Fitting an antibody to a helical face of a DUF721 domain protein

The target, a DUF721 domain-containing protein from Desulfobacterales, posed a problem of mixed chemistry. Its largely helical site set exposed hydrophobic side chains among polar and charged ones, so an antibody Fv had to cover the former without stranding the latter. All structures and effects described here were predicted, and none rested on a binding measurement.

Target: MDHIKSIVQDVLKKYSAANKSDIFEICNIWESVVGKTIAQDSRPWKLKGNALEVRVSNASWTQQLTFLKADIIQKLNDRIGEKSIENIRFSVGHIPESS

Starting Fv: VH: QVQLQQSGAELVRPGTSVKVSCKASGYTDTFLSIQWIKQRPGQGLEWIGVIILTSGNSDYNANFKGKATLTADKSSSIVYMQLSSLTSDDSAVYFCARFDFYDDLAFDYWGQGTTLTVSS VL: DVVMTQTPLSLPVSLGDQASISCSSSQSGLDNFIKRPLHWYLQKPGQSPKLLIYKASNRASGVPDRFSGSGSGTYFTLKISRVEAEDLGVYFCSQSRPVGPTFGGGTKLEIK

Predicted complex (target, then binder):
């Protein structure tokens, strides 16, 4: 293993300890959790404590995703490897176009 | 491959209840959305409700609230639908179907159907 | 509630004919679900429905290229270029979503 690469990875792990990197990790896995179609109309944008904020393109998605909330939380925490998310809050807003 | 095996045909009297089952197998995802659909003879398809196998969370068509109750046994991979206060209008074929949550939001696997006959 | 209306209800054909089935929705294309998850199912006699066309125009696995879907917004069409005996049955369109999918009334494709 490259010695310099190992040191850089250790430093990044320290910075990722339950801070900004948690939201980046959640964004990176979001599509694998909710699927392509839902991910086109939803996006994680902020992790405040143990509450994940997810932006959705319209109120109909809020209703649909609220039904799935508990299952989404379970799958996110399974992928993260720890119980770090306990709730999801939805807000309606613009979703950047997916391509 | 996902397979959905439904319980056998039922012949029941009005005013009683019936519980039909749908056993899922061959799935690799622990998150499984199973939906129930009614088809009366010579008629179209009517959505009854949805249940998530892993959580037991369910929701219903308003027309079936109080009529249908969905439950799940995660350890056996079986979902159940109970229909109560049966009348002749409940005579139909009932399908369970897997909803493909991840790709196309489509019913990609269907059970074989359970025929219910409510006869006085 | 999204109402899906199919026409015709019955479509008698001879083998080898072209067939066309229409599906319209009671809600405009402003409902994101109807624009994206419009599907077609085929139910052969004595069988469960099977997915035929997903997202308006994509053939499901194993579906021959004589089947094609098109449309957007509130109006969708399924076409069969040359009807074969195995194509007989009832065709349903559906708007699909995690909670509250709805189905068209069905179109029975049958021999004259």
């Amino acid at each position: 293993m490259d010695h310099i690469k190992s040191i850089v990875q250790d430093v990044l792990k320290k910075y990722s300890a339950a801070n900004k990197s948690d939201i980046f990790e959640i964004c990176n896995i979001w599509e694998s959790v909710v699927g392509k179609t839902i991910a086109q109309d939803s996006r994680p944008w902020k992790l405040k404590g143990n509450a994940l904020e997810v932006r959705v393109s319209n109120a109909s998605w809020t209703q649909q995703l609220t039904f799935l909330k508990a299952d989404i939380i379970q799958k996110l925490n399974d992928r993260i490897g720890e119980k770090s998310i306990e709730n999801i809050r939805f807000s309606v807003g613009h979703i950047p176009e997916s391509s | 491959q996902v397979q959905l095996q439904q319980s056998g045909a039922e012949l029941v009297r009005p005013g009683t209840s019936v519980k039909v089952s749908c056993k899922a197998s061959g799935y690799t995802d622990t998150f499984l959305s199973i939906q129930w659909i009614k088809q009366r003879p010579g008629q179209g398809l009517e959505w009854i409700g949805v249940i998530i196998l892993t959580s037991g969370n369910s929701d219903y068509n308003a027309n079936f609230k109080g009529k249908a109750t969905l439950t799940a046994d995660k350890s056996s991979s079986i979902v159940y639908m109970q229909l109560s206060s049966l009348t002749s209008d409940d005579s139909a074929v009932y399908f369970c179907a897997r909803f493909d949550f991840y790709d196309d939001l489509a019913f990609d696997y269907w059970g074989q159907g359970t025929t219910l006959t409510v006869s006085s | 509630d999204v109402v899906m209306t199919q026409t015709p209800l019955s479509l008698p054909v001879s083998l080898g004919d072209q067939a066309s089935i229409s599906c319209s929705s009671s809600q405009s294309g402003l409902d994101n679900f109807i624009k994206r998850p419009l599907h077609w199912y085929l139910q052969k006699p004595g069988q469960s429905p099977k997915l035929l066309i997903y997202k308006a125009s994509n053939r499901a696995s194993g579906v021959p290229d004589r089947f094609s879907g098109s449309g957007s917004g509130t109006y969708f069409t399924l076409k069969i270029s040359r009807v074969e005996a195995e194509d007989l049955g009832v065709y349903f369109c559906s708007q699909s979503r995690p909670v509250g999918p709805t189905f068209g009334g069905g179109t029975k494709l049958e021999i004259k």

Residues are numbered sequentially along each chain. Each mutant was made from the current lead, initially the starting Fv, and compared with it.

1. Heavy-chain Asn57Met replaced a CDR-H2 residue that lay against target Phe67 and hydrogen-bonded to its backbone. The mutation was predicted to diminish binding, and was dropped. The mutant could not be placed reliably on the target. Methionine is longer and lacks the amide, so it may have fitted poorly here.

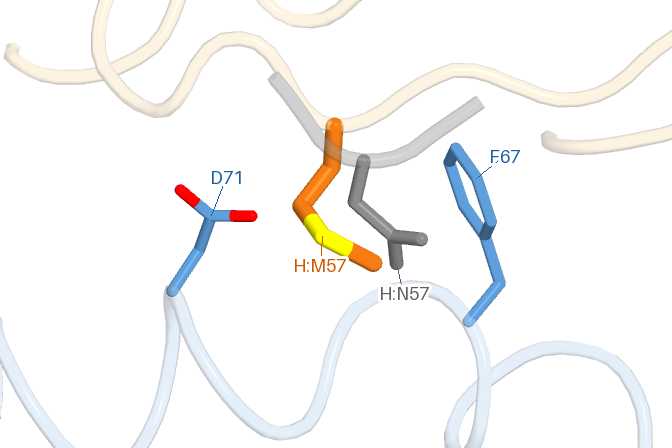
Heavy-chain Asn57Met near target Phe67 and Asp71, with the old side chain gray, the new one orange and target residues blue. The close-ups each come from a single predicted structure, whose polar contacts are dashed; a bond that most other predictions lack is treated as absent in the text.

2. Heavy-chain Asp29Asn and Tyr102Ala came together. Asp29 grazed target Lys75, while Tyr102 in CDR-H3 packed against Val33, Gly35 and Lys75 and hydrogen-bonded to Lys75 and the Lys36 backbone. Predicted binding was essentially unchanged, so the lead stood. Asn29 made no lasting contact and Ala102 only brushed target Ser32 and Val33. Heavy-chain Asp104 gained bonds to the target backbone at Lys36 and Thr37, perhaps offsetting the losses.

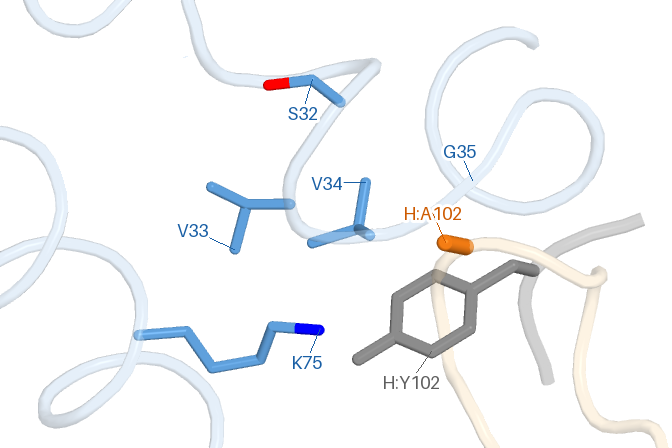
Heavy-chain Tyr102Ala with target Ser32, Val33, Val34, Gly35 and Lys75.

3. Heavy-chain Phe101Ile was paired with light-chain Arg97Lys. Phe101 had rested on target Val34, Ile38 and Leu68, and Arg97 in CDR-L3 on Gln64. The pair was computed to be favorable and became the current lead. Ile101 touched the same patch only lightly, while Lys97 stayed on Gln64. These contacts did not explain the gain, and neither mutation could be credited alone.

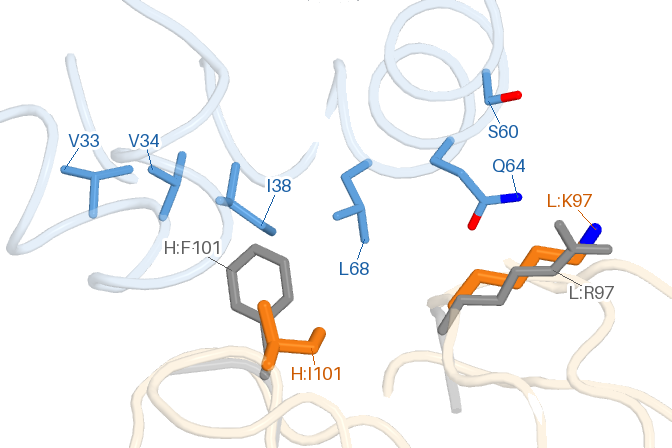
Heavy-chain Phe101Ile and light-chain Arg97Lys with target Val33, Val34, Ile38, Ser60, Gln64 and Leu68.

4. Heavy-chain Tyr102Phe removed a hydroxyl from the residue contacting target Gly35, Lys36 and Lys75, and light-chain Phe33Trp enlarged a ring lying on target Ser60. The mutant scored level with the lead and was not kept. Phe102 traded hydrogen bonds for packing against target Val34, Leu68, Asp71, Ile72 and Lys75, whereas Trp33 had no stable contact. Gains and losses may have cancelled.

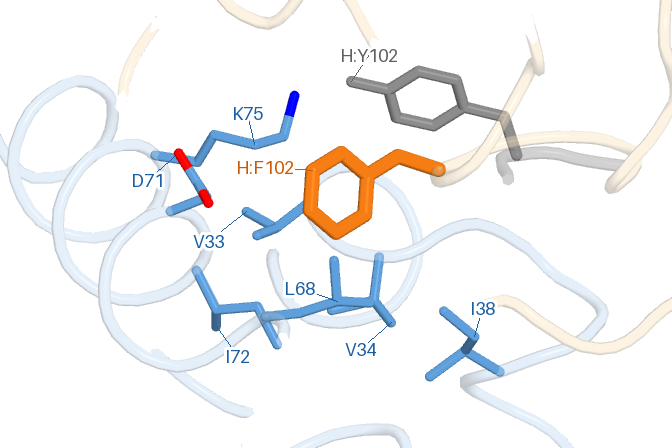
Heavy-chain Tyr102Phe with target Val33, Val34, Ile38, Leu68, Asp71, Ile72 and Lys75.

5. Heavy-chain Leu105Phe changed a CDR-H3 side chain that sat against target Thr37 and Trp61. It was predicted to boost binding and was carried forward. Phe105 kept both contacts and added target Ile38, and heavy-chain Tyr102 reached Val34. The flat ring probably covered this hydrophobic patch more fully, outweighing a lost backbone bond from heavy-chain Asp103 to target Thr37.

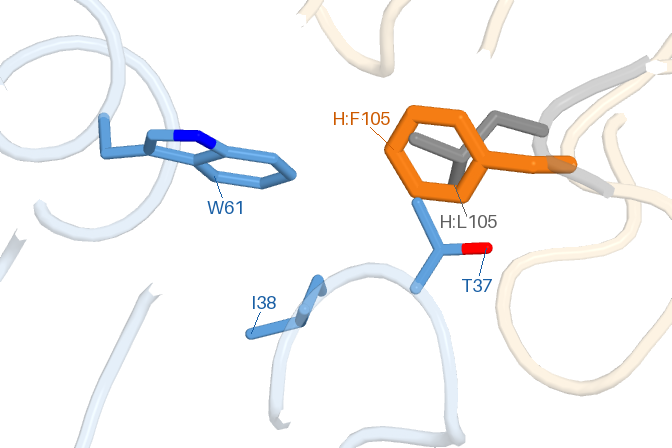
Heavy-chain Leu105Phe with target Thr37, Ile38 and Trp61.

6. Light-chain Pro98Val and Val99Ile altered neighbors in CDR-L3. Pro98 packed against target Gln64, and Val99 bonded to Gln64 through its backbone while touching Phe67. The computed effect was neutral, leaving the lead in place. Ile99 preserved valine's contacts, and Val98 made a backbone bond to Gln64 and reached Phe67 and Leu68. Branched hydrophobic residues therefore seemed tolerated here.

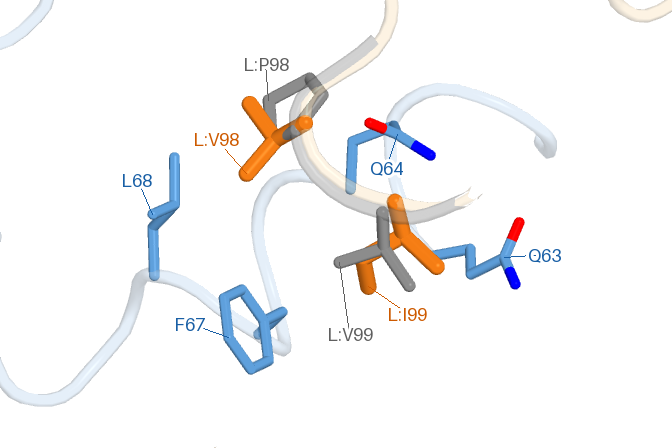
Light-chain Pro98Val and Val99Ile with target Gln63, Gln64, Phe67 and Leu68.

7. Light-chain Ser96Asp put a charge on a CDR-L3 residue with no consistent target contact. The mutant scored far below the lead and was discarded. No dependable binding pose emerged. With no direct contact to lose, the carboxylate may have been poorly solvated or disturbed the loop that faced target Gln64.

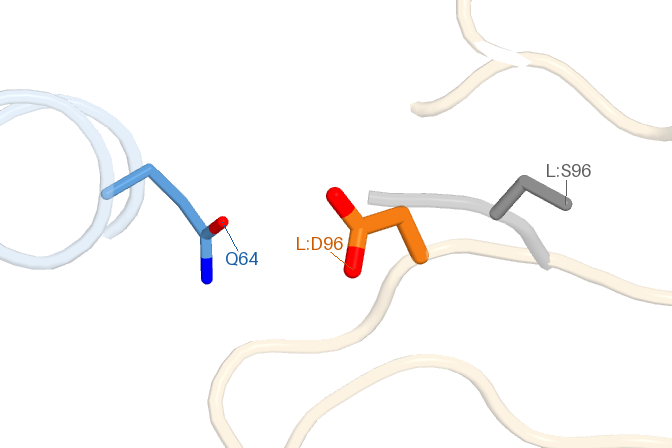
Light-chain Ser96Asp near target Gln64, with the mutant overlaid on the lead's pose.

8. Light-chain Pro98Ala opened and shortened the ring that leaned on target Gln64. This was computed to be unfavorable, and proline stayed. Ala98 bonded to Gln64 through its backbone but offered no packing, and heavy-chain Asn57 lost its bond to the target's Phe67 backbone. Since valine had been tolerated, albeit with a second mutation, missing bulk seemed a likelier cause than missing ring rigidity.

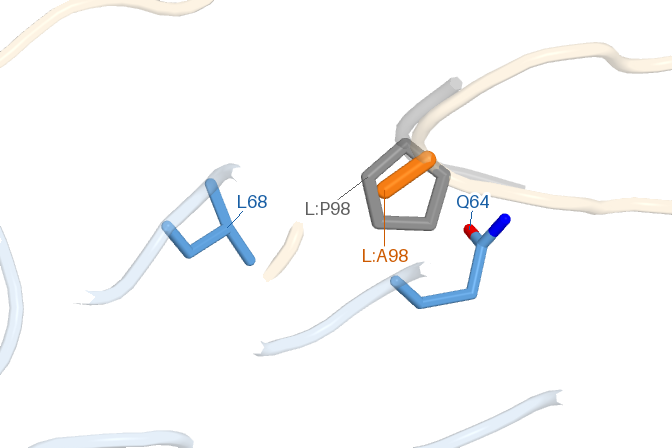
Light-chain Pro98Ala with target Gln64 and Leu68.

9. Heavy-chain Phe105Leu and light-chain Lys97Arg restored two starting residues. Phe105 had covered target Thr37, Ile38 and Trp61, and Lys97 had touched Gln64. The reversions were predicted to diminish binding and were not adopted. Arg97 still met Gln64, but Leu105 reached only Thr37. This agreed with the value of the ring in mutant 5, although arginine's share remained unknown.

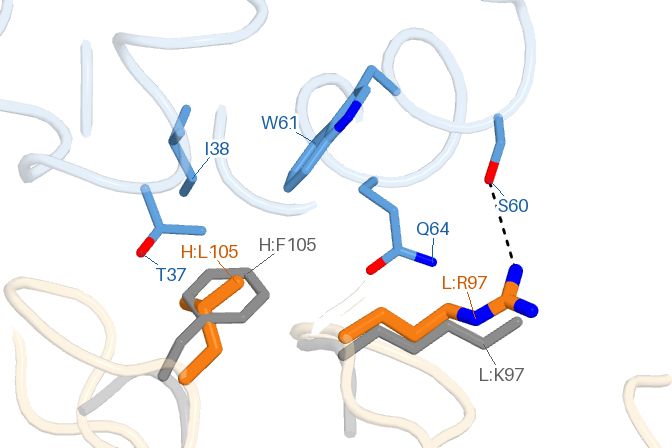
Heavy-chain Phe105Leu and light-chain Lys97Arg with target Thr37, Ile38, Ser60, Trp61 and Gln64.

10. Heavy-chain Asp59Asn neutralized a residue lying against target Phe67, and heavy-chain Asp103Glu lengthened one that skimmed Thr37. The predictions showed no real difference, and the lead was retained. Asn59 stayed on Phe67, suggesting that the contact did not need a charge. Glu103 made a backbone bond to target Thr37, but light-chain Lys55 lost its own bond there and heavy-chain Asn57 left Phe67.

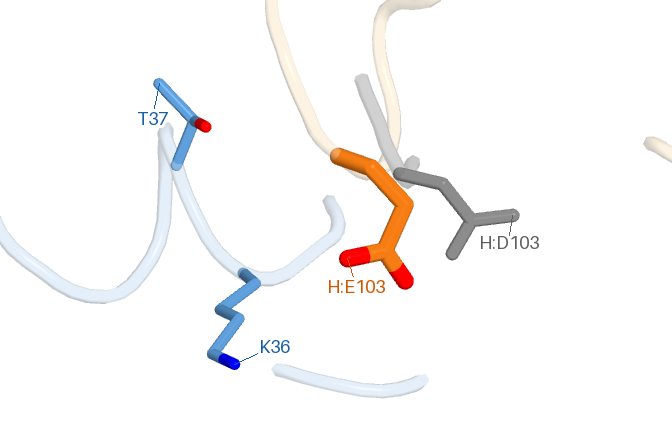
Heavy-chain Asp103Glu with target Lys36 and Thr37.

11. Light-chain Asn32Leu, in CDR-L1, accompanied light-chain Pro98Thr. Asn32 had just reached target Asn58, and Pro98 had rested on Gln64. The combination was computed to be strongly unfavorable and was set aside. Leu32 held no contact, while Thr98 made the same ones as Val98 had. The contacts gave no clear explanation, though a hydroxyl beside target Phe67 and Leu68, or leucine in place of a polar loop residue, could have been costly.

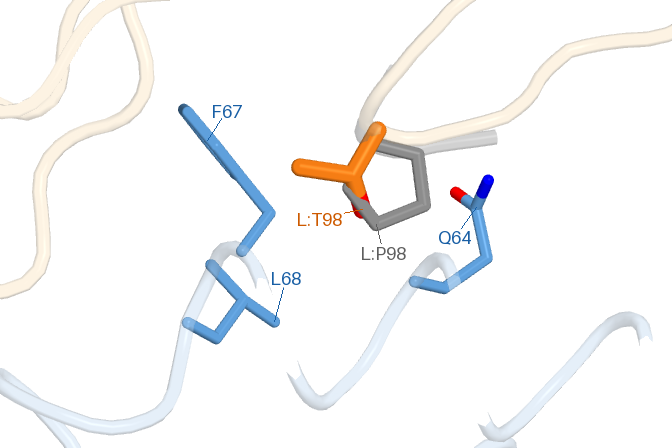
Light-chain Pro98Thr with target Gln64, Phe67 and Leu68.

12. Heavy-chain Phe31Tyr added a hydroxyl to the CDR-H1 ring nestled against target Asp71, Ile72 and Lys75, while light-chain Lys97Leu removed a charge beside Gln64. The mutant scored below the lead, which stood. The Fv shifted on the target, leaving Tyr31 without a stable contact and Leu97 scarcely on Gln64, and heavy-chain Ile101 came off target Leu68. The hydroxyl may not have fitted, but either mutation could have caused the shift.

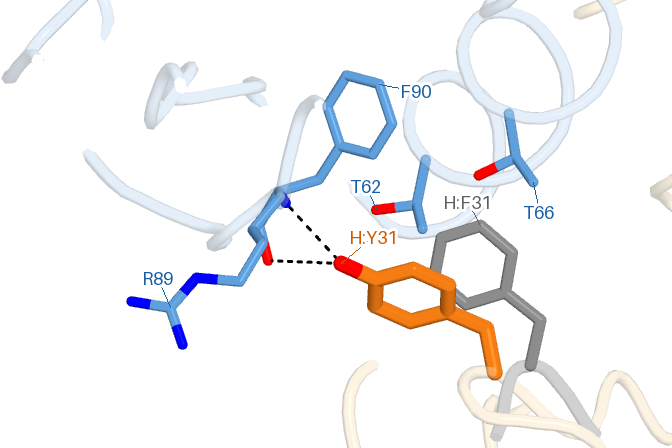
Heavy-chain Phe31Tyr with target Thr62, Thr66, Arg89 and Phe90, the lead being overlaid on the mutant's pose.

13. Heavy-chain Asp103Ser and Phe105Trp both fell in CDR-H3, where Asp103 brushed target Thr37 and Phe105 spanned Thr37, Ile38 and Trp61. They were predicted to diminish binding sharply, so neither was kept. The pose moved, Ser103 made no consistent contact, and Trp105 retained only Ile38. Light-chain Phe33 also left target Ser60 and Trp61. The indole was plausibly too large, although serine's part was not isolated.

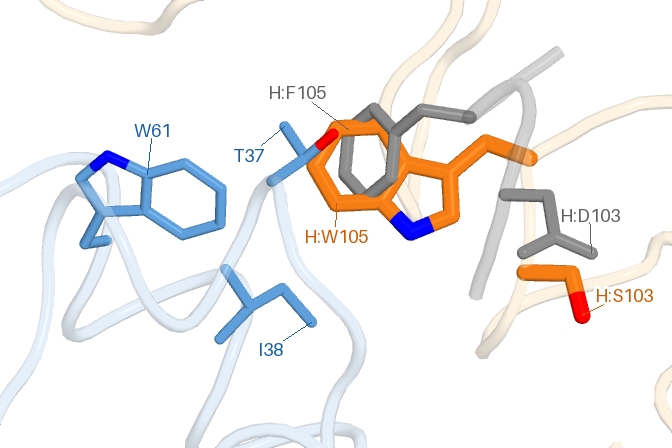
Heavy-chain Phe105Trp and Asp103Ser with target Thr37, Ile38 and Trp61.

14. Heavy-chain Val50Gly removed a CDR-H2 side chain that pressed against target Phe67. It scored far below the lead, and valine remained. The complex had no trustworthy predicted arrangement. Glycine probably left a gap beside the target's ring, and may also have loosened the antibody strand.

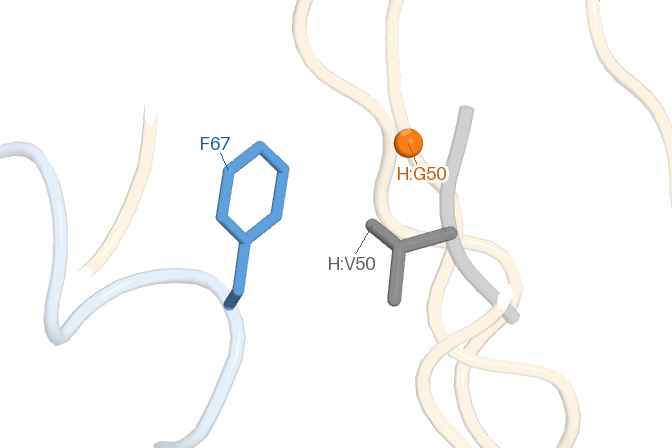
Heavy-chain Val50Gly with target Phe67.

15. Heavy-chain Tyr102Gln was combined with light-chain Pro37Leu. Tyr102 had packed against target Val34 and bonded to Lys75, whereas Pro37 had no regular contact. The pair was predicted to boost binding and became the current lead. Gln102 hydrogen-bonded to the target's Val33 backbone, and Leu37 lightly touched Trp61. Light-chain Gln27 gained a bond to target Ser60, and light-chain Leu30 met Asn58. Replacing proline may have let CDR-L1 settle closer, but the two contributions could not be separated.

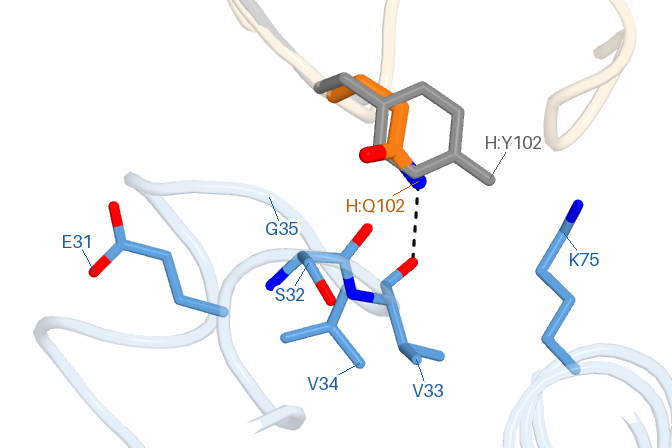
Heavy-chain Tyr102Gln with target Glu31, Ser32, Val33, Val34, Gly35 and Lys75.

Mutant 15 was the best design overall, scoring far above the starting Fv with a confidently predicted interface. It carried heavy-chain Phe101Ile, Tyr102Gln and Leu105Phe, and light-chain Pro37Leu and Arg97Lys.

Final Fv: VH: QVQLQQSGAELVRPGTSVKVSCKASGYTDTFLSIQWIKQRPGQGLEWIGVIILTSGNSDYNANFKGKATLTADKSSSIVYMQLSSLTSDDSAVYFCARFDIQDDFAFDYWGQGTTLTVSS VL: DVVMTQTPLSLPVSLGDQASISCSSSQSGLDNFIKRLLHWYLQKPGQSPKLLIYKASNRASGVPDRFSGSGSGTYFTLKISRVEAEDLGVYFCSQSKPVGPTFGGGTKLEIK

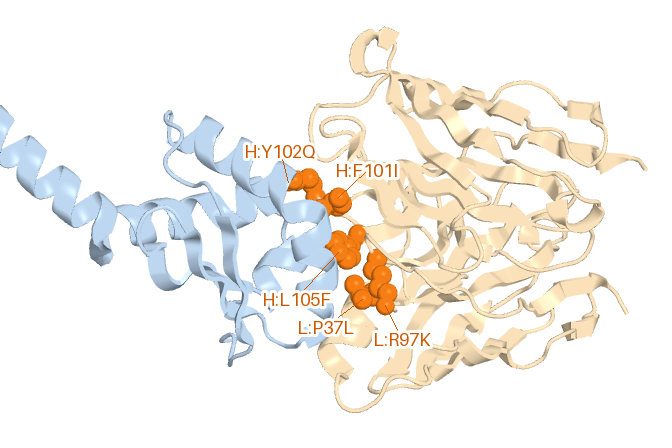
The final complex, with the target pale blue, the Fv pale orange and side chains differing from the start shown as orange spheres.

The predictions favored close-fitting hydrophobic cover at the center of this site. Target Phe67 was enclosed by heavy-chain Val50, Ile52, Asn57 and Asp59 and light-chain Val99. Target Thr37, Ile38 and Trp61 were best served by phenylalanine at heavy-chain 105. Target Leu68 met medium-sized nonpolar residues, heavy-chain Ile101 and light-chain Pro98, while heavy-chain Phe31 covered Ile72 and light-chain Phe33 lay on Ser60 and Trp61.

Polar partners completed the modelled interface. Heavy-chain Ser55 bonded to target Asp71, and heavy-chain Gln102, at a position that did not need a ring, to the Val33 backbone. Light-chain Lys55, Gln27 and the Val99 backbone bonded to target Thr37, Ser60 and Gln64 respectively, and light-chain Arg36 formed a salt bridge with Asp41.

The predictions argued most directly against glycine at heavy-chain 50, methionine at heavy-chain 57, aspartate at light-chain 96 and alanine at light-chain 98. Paired mutations cast less certain doubt on heavy-chain Trp105, Ser103 and Tyr31, and on light-chain Leu32, Leu97 and Thr98.